# Swap-by-swap notes on a helical minibinder against an HMA domain

The surface in question is one side of a small domain, where short helices meet strand edges and loops. It offers acidic and basic side chains, a histidine, and exposed aromatic and aliphatic residues. The target is the HMA domain-containing protein from Acidobacteriaceae bacterium, and the binder is a 76-residue minibinder whose first helix does most of the touching, helped by its second helix. Every structure and every binding outcome below was computed, not measured.

Target sequence: MTKVDVTFKLSRSLTDDDLKNISRVHAVYGMFTVRVLPSGHELFLEYDAARLSPKEARATLEEHGIPLA

Starting binder sequence: QSAIRMEKLKKYNAMNDYLSMINMKRSRIDDLRAQDAKENEKVIKQLEKEIAMLRKEVKKADAEIDALEEEEKKLQ

Modelled complex:
Amino acid sequence: MTKVDVTFKLSRSLTDDDLKNISRVHAVYGMFTVRVLPSGHELFLEYDAARLSPKEARATLEEHGIPLA
Amino acid sequence: QSAIRMEKLKKYNAMNDYLSMINMKRSRIDDLRAQDAKENEKVIKQLEKEIAMLRKEVKKADAEIDALEEEEKKLQ
């Protein structure tokens, strides 16, 4: 297990549907923590770099409709 | 905006924390099995028990979110 964390900027405010999709990301193997930071404009991601590349981790968030900057 | 939305966000954060704990324990189990499944059997079983308890907490949080969503609809 190789834990890596990164913070993304969000391109818009999150809707209720976005919150549901963020929860669903936790079903993806190798995604440990996906959390909206207190600002409401940043997303904290912690993932297993042995399972996902940085490009794959970002792509997974985008495939779930999460509005990354 | 509403008090219901604020409470819903708090429940999502709590549910996601439980999901995160589950995912980390699943990854830990996989590492322990790859190392030596026989030697680590007791630790693996304890982790599986903890995951089962966390899944119950996720289910409870999910039901609470559903109830808040229904309450929110009634206010429209």

In the starting model, binder Arg5 and Lys8 paired with target Asp16, and binder Tyr12 and Asn16 lay over target Lys20, Ser23 and His26. Further along helix 1, binder Leu19, Ser20, Asn23 and Met24 met target His26 and the Phe32 strand. From helix 2, binder Glu69 paired with target Lys20, while Glu72 sat near Asp16, a like charge. Each variant below is compared with the template, meaning the best design so far.

## 1. L19M/S20T/D31Y

After L19M/S20T/D31Y, the binder was predicted to hold on to the target more loosely than the template did, so the template stayed. Met19 still covered target His26 and also reached Ser23. Thr20 kept its hydrogen bonds to Thr33 and the Phe32 backbone. Asp31 had only grazed target Met1 and Arg51, and Tyr31 made no lasting contact. Losing a negative charge near Arg51 may have hurt, but the three swaps came together.

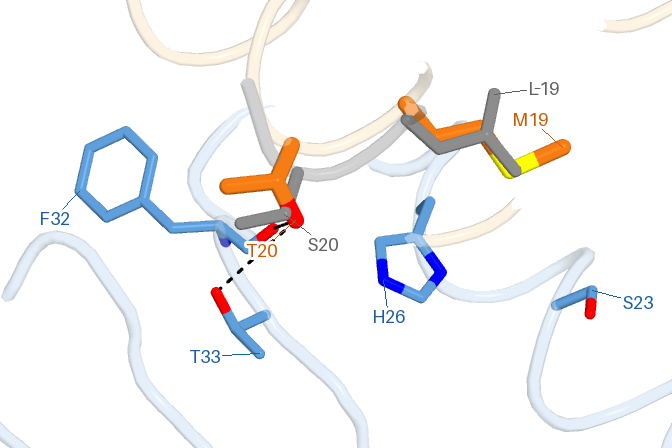
Close-up of S20T and L19M, old side chains gray, new ones orange, with target Ser23, His26, Phe32 and Thr33 in blue. Dashes in these pictures mark polar contacts in a single prediction; some don't hold up in repeat predictions, and the text doesn't count them.

## 2. Y12I/N16G/M24Y

Against the template, the Y12I/N16G/M24Y variant won on predicted affinity and became the new template. Ile12 gave up Tyr12's contact with target Leu19 but stayed against Lys20, and its backbone hydrogen-bonded to Ser23. Gly16 lost the asparagine side chain's contacts, yet its backbone also bonded to Ser23. Tyr24 still lay against target Phe32 and added a hydrogen bond to Glu46. That polar reach, which methionine lacks, probably helped, though no swap was tested alone. Elsewhere, binder Leu19 gained contact with target Ala27, while Arg5 lost its bond to the Leu14 backbone and Ser20 its bond to Thr33.

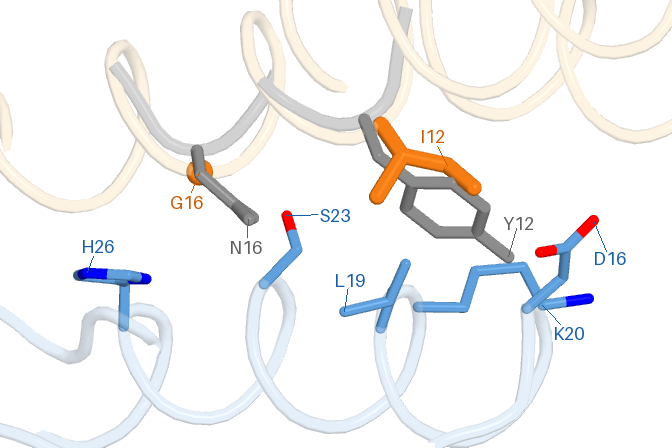
Close-up of Y12I and N16G, the old binder laid onto the new pose, with target Asp16, Leu19, Lys20, Ser23 and His26.

## 3. R5S/L19M/R26H

When R5S/L19M/R26H was modeled on the new template, the complex with the target was strongly destabilized, and the variant was dropped. In the template, Arg5 formed a salt bridge with target Asp16, Leu19 covered His26 and Ala27, and Arg26 lay against Tyr29. The variant's placement was too uncertain for its new contacts to be read. Serine carries no charge to pair with Asp16, a plausible part of the loss.

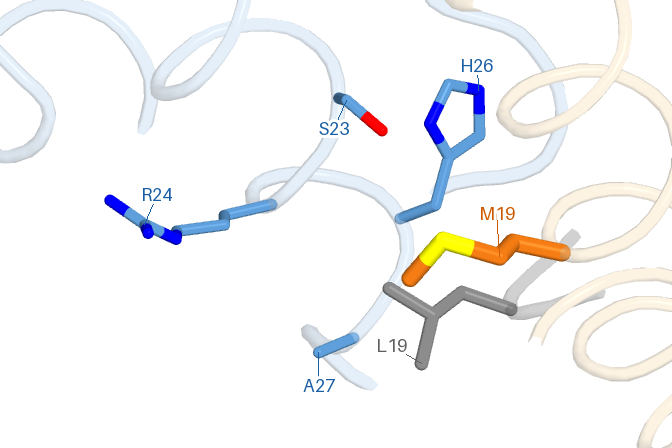
Close-up of L19M, with target Ser23, Arg24, His26 and Ala27.

## 4. L9K/G16M/E69A

Predicted binding strength for the L9K/G16M/E69A variant was far lower than for the template, which was kept. Met16 touched target Ile22, Ser23, His26 and Arg35, and its backbone bonded to Arg35 instead of Ser23. Lys9 rested on target Leu19. Ala69 lost Glu69's salt bridge with Lys20, and Ile12 lost its contacts with Lys20 and Ser23. More contact at position 16 did not mean better predicted binding; the bulk of methionine may have disturbed a spot that suited glycine.

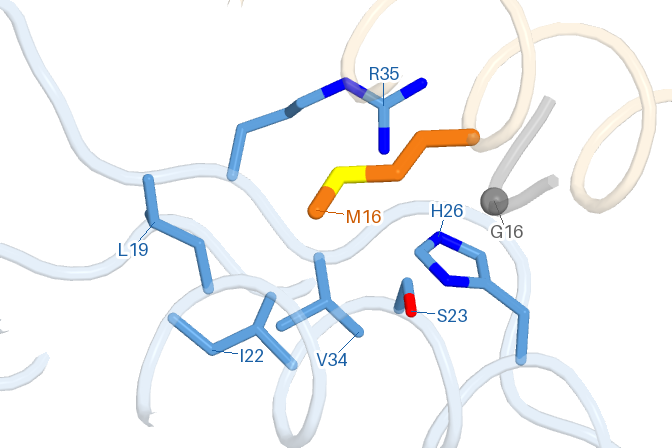
Close-up of G16M, with target Leu19, Ile22, Ser23, His26, Val34 and Arg35.

## 5. K8L/N13P/L19N/R26M

With K8L/N13P/L19N/R26M introduced, the predicted verdict for binding was severe impairment, and the template stood. Lys8 had paired with target Asp16, Leu19 had covered His26 and Ala27, and Arg26 had lain against Tyr29; Asn13 had no steady contact. The model gave no dependable position for the replacements. Asn19 is more polar than leucine and so probably a poorer cover for Ala27, but the blame cannot be divided among the swaps.

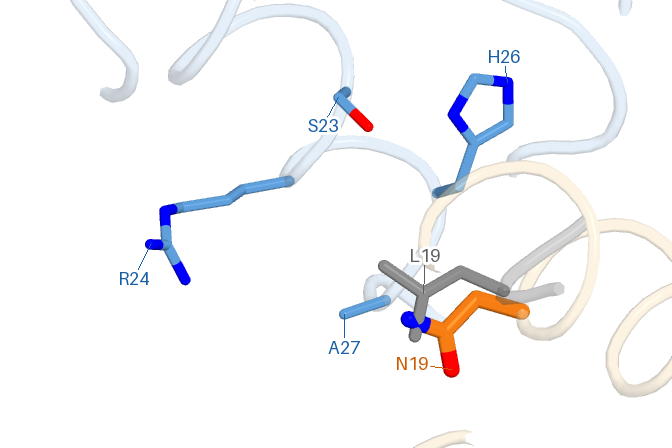
Close-up of L19N, with target Ser23, Arg24, His26 and Ala27.

## 6. K8L/R26S/D30E/D31G

After K8L/R26S/D30E/D31G, the binder was predicted to hold on to the target far more loosely than the template did, so nothing carried forward. The template's Lys8 paired with target Asp16, Arg26 lay against Tyr29, Asp30 hydrogen-bonded to Tyr29, and Asp31 brushed Met1. The new pose was not trustworthy enough to compare contacts. Ser26 is much smaller than arginine and probably covers less of Tyr29.

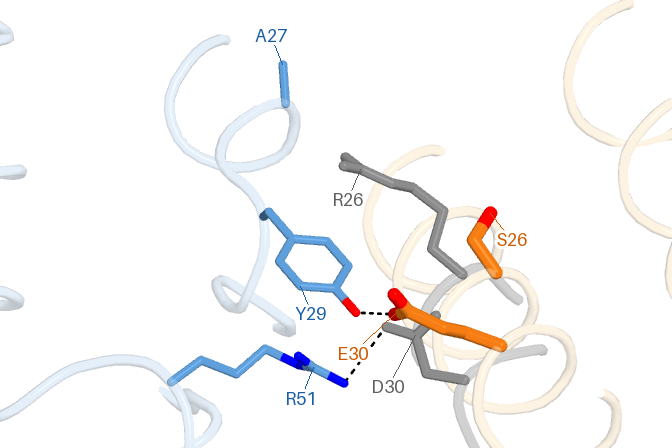
Close-up of D30E and R26S, with target Ala27, Tyr29 and Arg51.

## 7. N23D/R26K/S27D/E69Q

Against the template, the N23D/R26K/S27D/E69Q variant lost heavily on predicted affinity and was set aside. Asn23 had been bonding through its side chain to the backbone of target His26, Val28 and Met31, with Ser27 beside it against Phe32. Glu69 had paired with Lys20. No reliable pose showed what replaced these contacts. Gln69 is neutral and cannot keep that salt bridge, which may explain part of the drop.

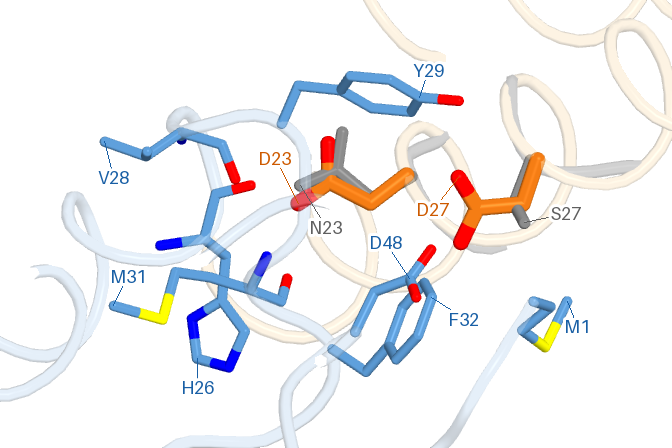
Close-up of N23D and S27D, the variant laid onto the earlier design's pose, with target Met1, His26, Val28, Tyr29, Met31, Phe32 and Asp48.

## 8. N23I/Y24V/D62Q

When N23I/Y24V/D62Q was modeled, the complex with the target was strongly destabilized, leaving the template in place. Before the swaps, Asn23 held the target's backbone at His26, Val28 and Met31, Tyr24 joined Phe32 and Glu46, and Asp62 on helix 2 paired with Arg24. The variant's own contacts could not be resolved. Isoleucine's side chain cannot hydrogen-bond, so Asn23's backbone contacts were probably lost.

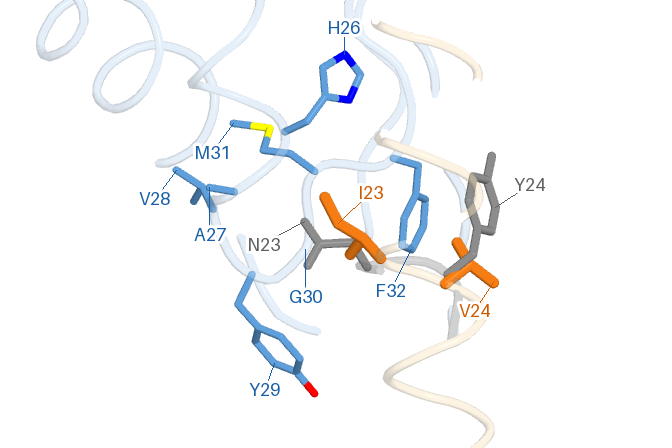
Close-up of N23I and Y24V, with target His26, Ala27, Val28, Tyr29, Gly30, Met31 and Phe32.

## 9. I12A/N13T/Y24F/D30N

Predicted binding strength for the I12A/N13T/Y24F/D30N variant was far lower than for the template, which was retained. In the template, Ile12 touched target Lys20, Tyr24 lay on Phe32 and bonded to Glu46, and Asp30 bonded to Tyr29. The replacements had no clear placement. Phe24 keeps the aromatic ring but lacks the hydroxyl, so losing the Glu46 bond is one likely cost among several.

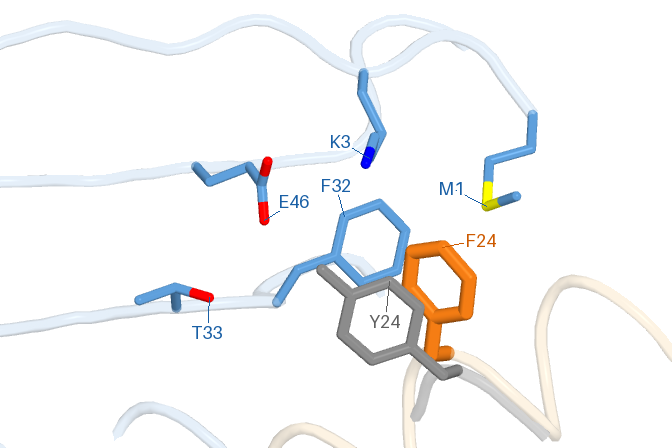
Close-up of Y24F, with target Met1, Lys3, Phe32, Thr33 and Glu46.

## 10. K8L/M15A/V43E

With K8L/M15A/V43E introduced, the predicted verdict for binding was improvement, and this variant became the template. Leu8 gave up Lys8's salt bridge with target Asp16 and made no steady contact. Ala15 still skimmed Ser23, and position 43 touched nothing before or after. Elsewhere, binder Asp31 gained contact with Met1 and a salt bridge with Arg51, while Glu69 and Glu72 were no longer crowded against Asp17 and Asp16. Better-placed charges may explain the gain, but the contacts do not say which swap produced it.

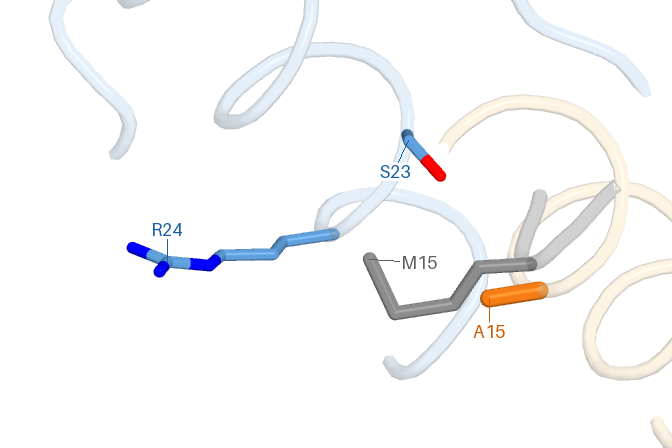
Close-up of M15A, with target Ser23 and Arg24.

## 11. E7A/M21R/D36G/E72R

After E7A/M21R/D36G/E72R, the binder was predicted to hold on to the target more tightly than the template did, and the variant was carried forward. Positions 7, 21 and 36 had no steady target contact before or after. Glu72 had none either, but Arg72 formed a salt bridge with target Asp16. Putting a positive charge near that aspartate is the most readable reason for the gain, though the other swaps cannot be excluded.

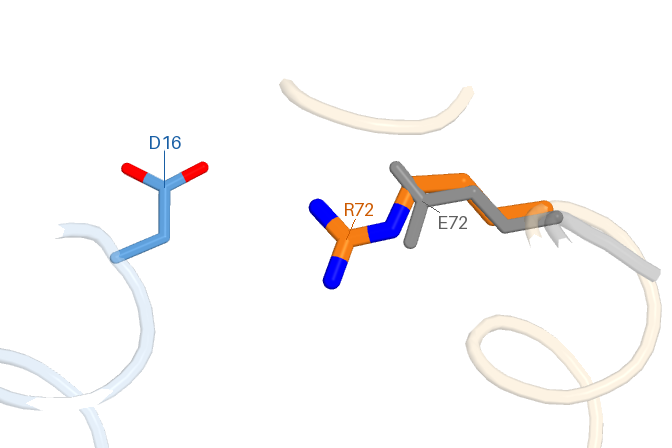
Close-up of E72R, with target Asp16.

## 12. A15Q/I65A/E69L

Against the template, the A15Q/I65A/E69L variant lost heavily on predicted affinity and was not kept. Gln15 gained a hydrogen bond to target Ser23, and Ala65 grazed Lys20 much as Ile65 had. Leu69 only skimmed Asp16, Asp17 and Lys20, losing Glu69's salt bridge with Lys20. Binder Asp62 picked up a salt bridge to that lysine, but Ser20 lost contact with His26, and Arg26 lost its backbone bond to Tyr29. An uncharged leucine among charged residues probably contributed.

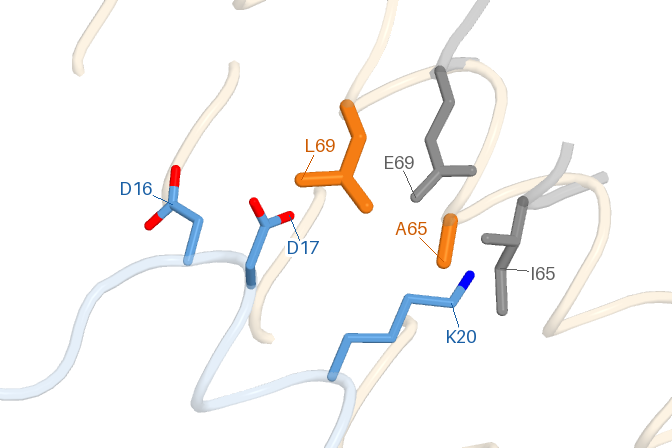
Close-up of E69L and I65A, with target Asp16, Asp17 and Lys20.

## 13. L19F/S27P/D31A

When L19F/S27P/D31A was modeled, the complex with the target was strongly destabilized, so the template remained. There, Leu19 covered target His26 and Ala27, Ser27 touched Met1 and Phe32 and bonded to Asp48, and Asp31 bonded to the Met1 backbone. The variant gave no settled pose to read. Proline's side chain has no polar group to replace the Ser27–Asp48 bond, one probable loss.

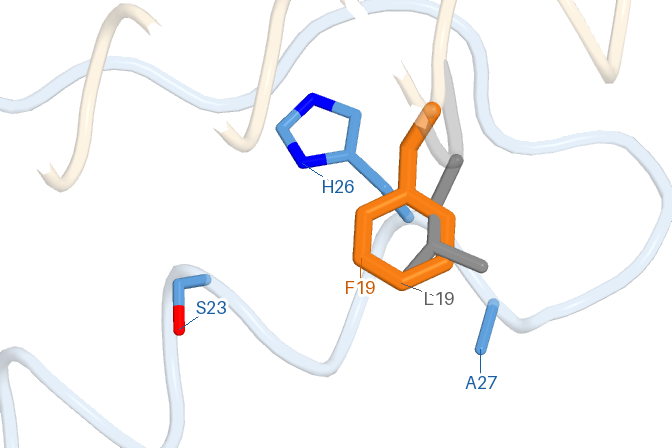
Close-up of L19F, with target Ser23, His26 and Ala27.

## 14. L19K/N23G/S27P/R72Q

Predicted binding strength for the L19K/N23G/S27P/R72Q variant was far lower than for the template, and it went no further. The swaps replaced Leu19 over target His26 and Ala27, Asn23 at the backbone of His26, Val28 and Met31, Ser27 beside Asp48, and Arg72 paired with Asp16. Their new positions were unclear. Gly23 has no side chain to hold the backbone, which probably mattered, but so might the rest.

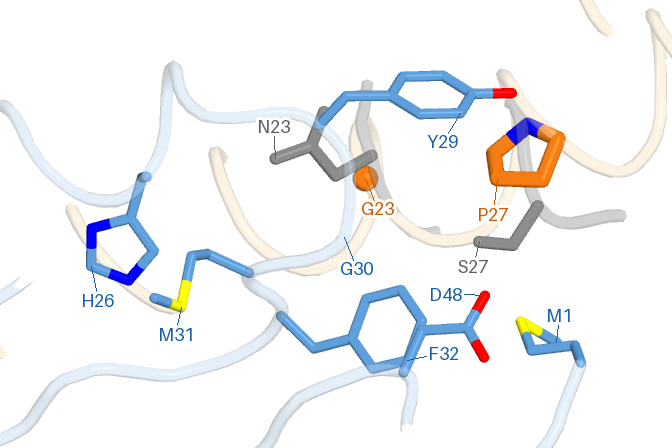
Close-up of N23G and S27P, with target Met1, His26, Tyr29, Gly30, Met31, Phe32 and Asp48.

## 15. I12M/G16E/R26S

With I12M/G16E/R26S introduced, the predicted verdict for binding was severe impairment, and the template was unchanged. Glu16 bonded to target Ser23 through its side chain and touched His26, but the backbone bonds from positions 12 and 16 to Ser23 disappeared. Met12 stayed on Lys20. Ser26 still touched Tyr29 without the backbone bond, and binder Tyr24 lost Glu46. A larger side chain at position 16 may again have been a poor fit.

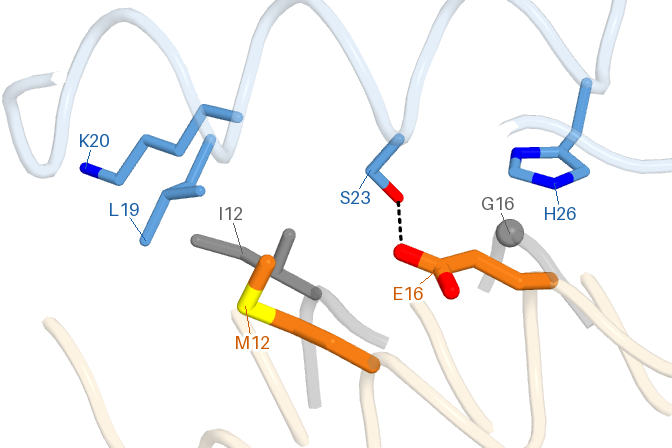
Close-up of I12M and G16E, with target Leu19, Lys20, Ser23 and His26.

## 16. L9K/S27H/D62E

After L9K/S27H/D62E, the binder was predicted to hold on to the target more loosely than the template did, so the swaps were dropped. Lys9 rested on target Leu19. His27 kept Met1, Phe32 and the Asp48 bond, and added Tyr29. Glu62, however, lost Asp62's salt bridge with Arg24, and binder Asp30 lost its own with Arg51. Those missing charge pairs probably outweighed the added contact.

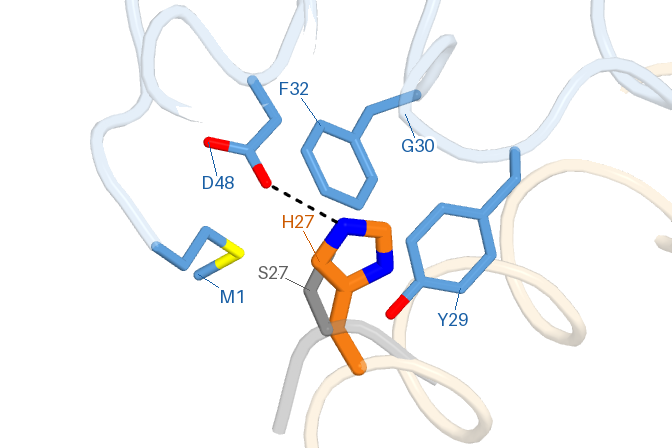
Close-up of S27H, with target Met1, Tyr29, Gly30, Phe32 and Asp48.

## 17. L9Y/R26K/D30E/I65Y

Against the template, the L9Y/R26K/D30E/I65Y variant lost heavily on predicted affinity, and the template held. Its Asp30 bonded to target Tyr29 and paired with Arg51, Arg26 lay along Tyr29, and Leu9 and Ile65 made only light contact. No firm pose emerged for the variant. Glu30 keeps the charge but is longer, so it may not fit the same place; the other swaps could equally be at fault.

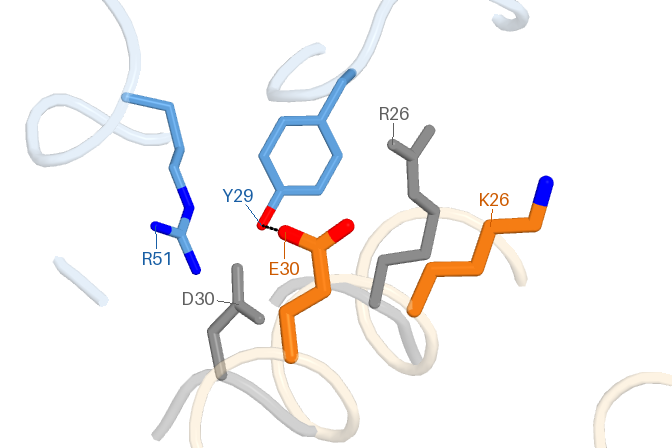
Close-up of D30E and R26K, with target Tyr29 and Arg51.

## 18. I12Y/S20A/S27V

When I12Y/S20A/S27V was modeled, the complex with the target was strongly destabilized, and the template stayed. Tyr12 kept Ile12's contact with target Lys20 and its backbone bond to Ser23. Ala20 still touched His26 but lost Ser20's bond to the Phe32 backbone. Val27 touched Met1, Tyr29 and Phe32 but lost the Asp48 bond. Replacing both serine hydroxyls with nonpolar groups is the likeliest reason.

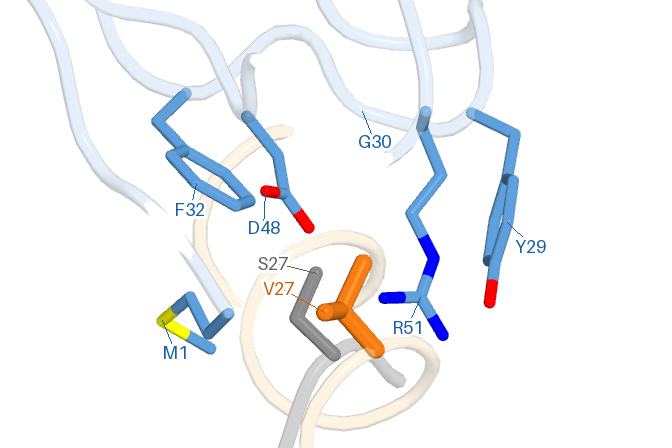
Close-up of S27V, with target Met1, Tyr29, Gly30, Phe32, Asp48 and Arg51.

## 19. L9H/A15N/Y24L/R26V

Predicted binding strength for the L9H/A15N/Y24L/R26V variant was far lower than for the template, which again stood. His9 gained a hydrogen bond to target Asp16, and Asn15 still skimmed Ser23. Leu24 stayed on Phe32 but lost Glu46, Val26 touched Tyr29 without the backbone bond, and binder Ser27 lost Asp48. Leucine has neither tyrosine's ring nor its hydroxyl, a probable part of the cost.

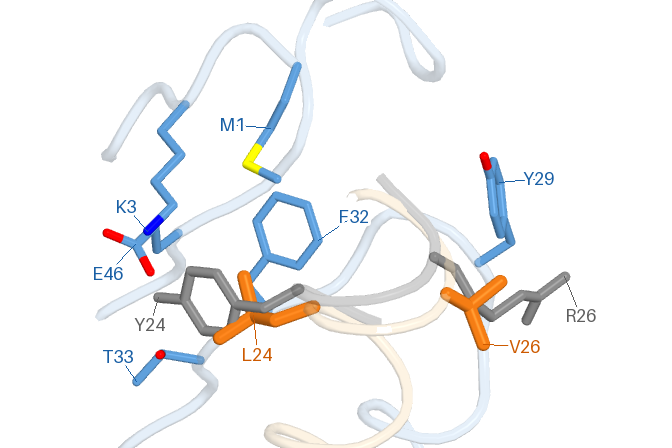
Close-up of Y24L and R26V, with target Met1, Lys3, Tyr29, Phe32, Thr33 and Glu46.

## The best design and what this target wants

The best design overall was the E7A/M21R/D36G/E72R variant, which also carried Y12I/N16G/M24Y and K8L/M15A/V43E. Its predicted binding was far stronger than the starting binder's.

Final binder sequence: QSAIRMALLKKINAAGDYLSRINYKRSRIDDLRAQGAKENEKEIKQLEKEIAMLRKEVKKADAEIDALEEERKKLQ

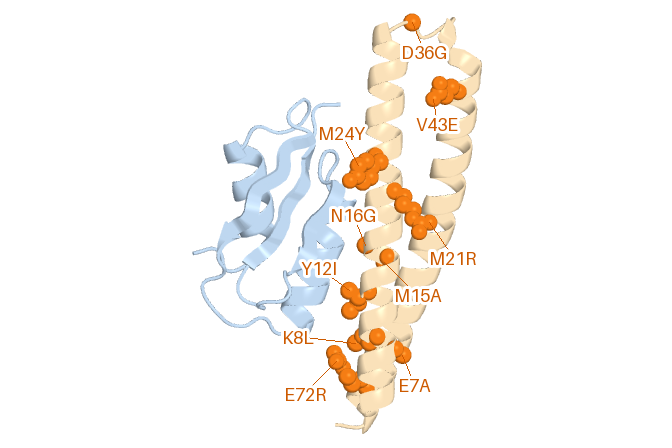
The whole final complex, target pale blue and binder pale orange, with side chains that differ from the start as orange spheres.

The predictions favor a first helix that is small where it crosses target Ser23 and polar where it meets the strands and loops. Glycine at binder position 16 suited Ser23, and both larger replacements sat in losing variants. Leucine at 19 belongs over His26 and Ala27; methionine, asparagine, phenylalanine and lysine all came with losses. Asparagine at 23 should stay to hold the target's backbone, and tyrosine at 24 offers both a ring for Phe32 and a hydroxyl for Glu46. Serine at 20 and 27 is also worth keeping, although His27 kept its bond to Asp48 and its variant still lost.

Charge matters around the edges. The predictions favor arginine at 5 and 72 near Asp16, aspartate at 30 and 31 near Arg51 and Met1, aspartate at 62 for Arg24, and glutamate at 69 for Lys20. Lysine at 8 looks dispensable, since one improved variant lacked it. Arginine at 26 is best left alone, as every replacement came with a loss.

What to avoid is bulk at 16, nonpolar side chains at 23 and 27, and neutral stand-ins for the paired charges. Added contact alone is a poor guide, as G16M showed. Nearly all these swaps were made in groups, so each lesson is a lean, not a proof, and whether any of these designs really binds is unknown.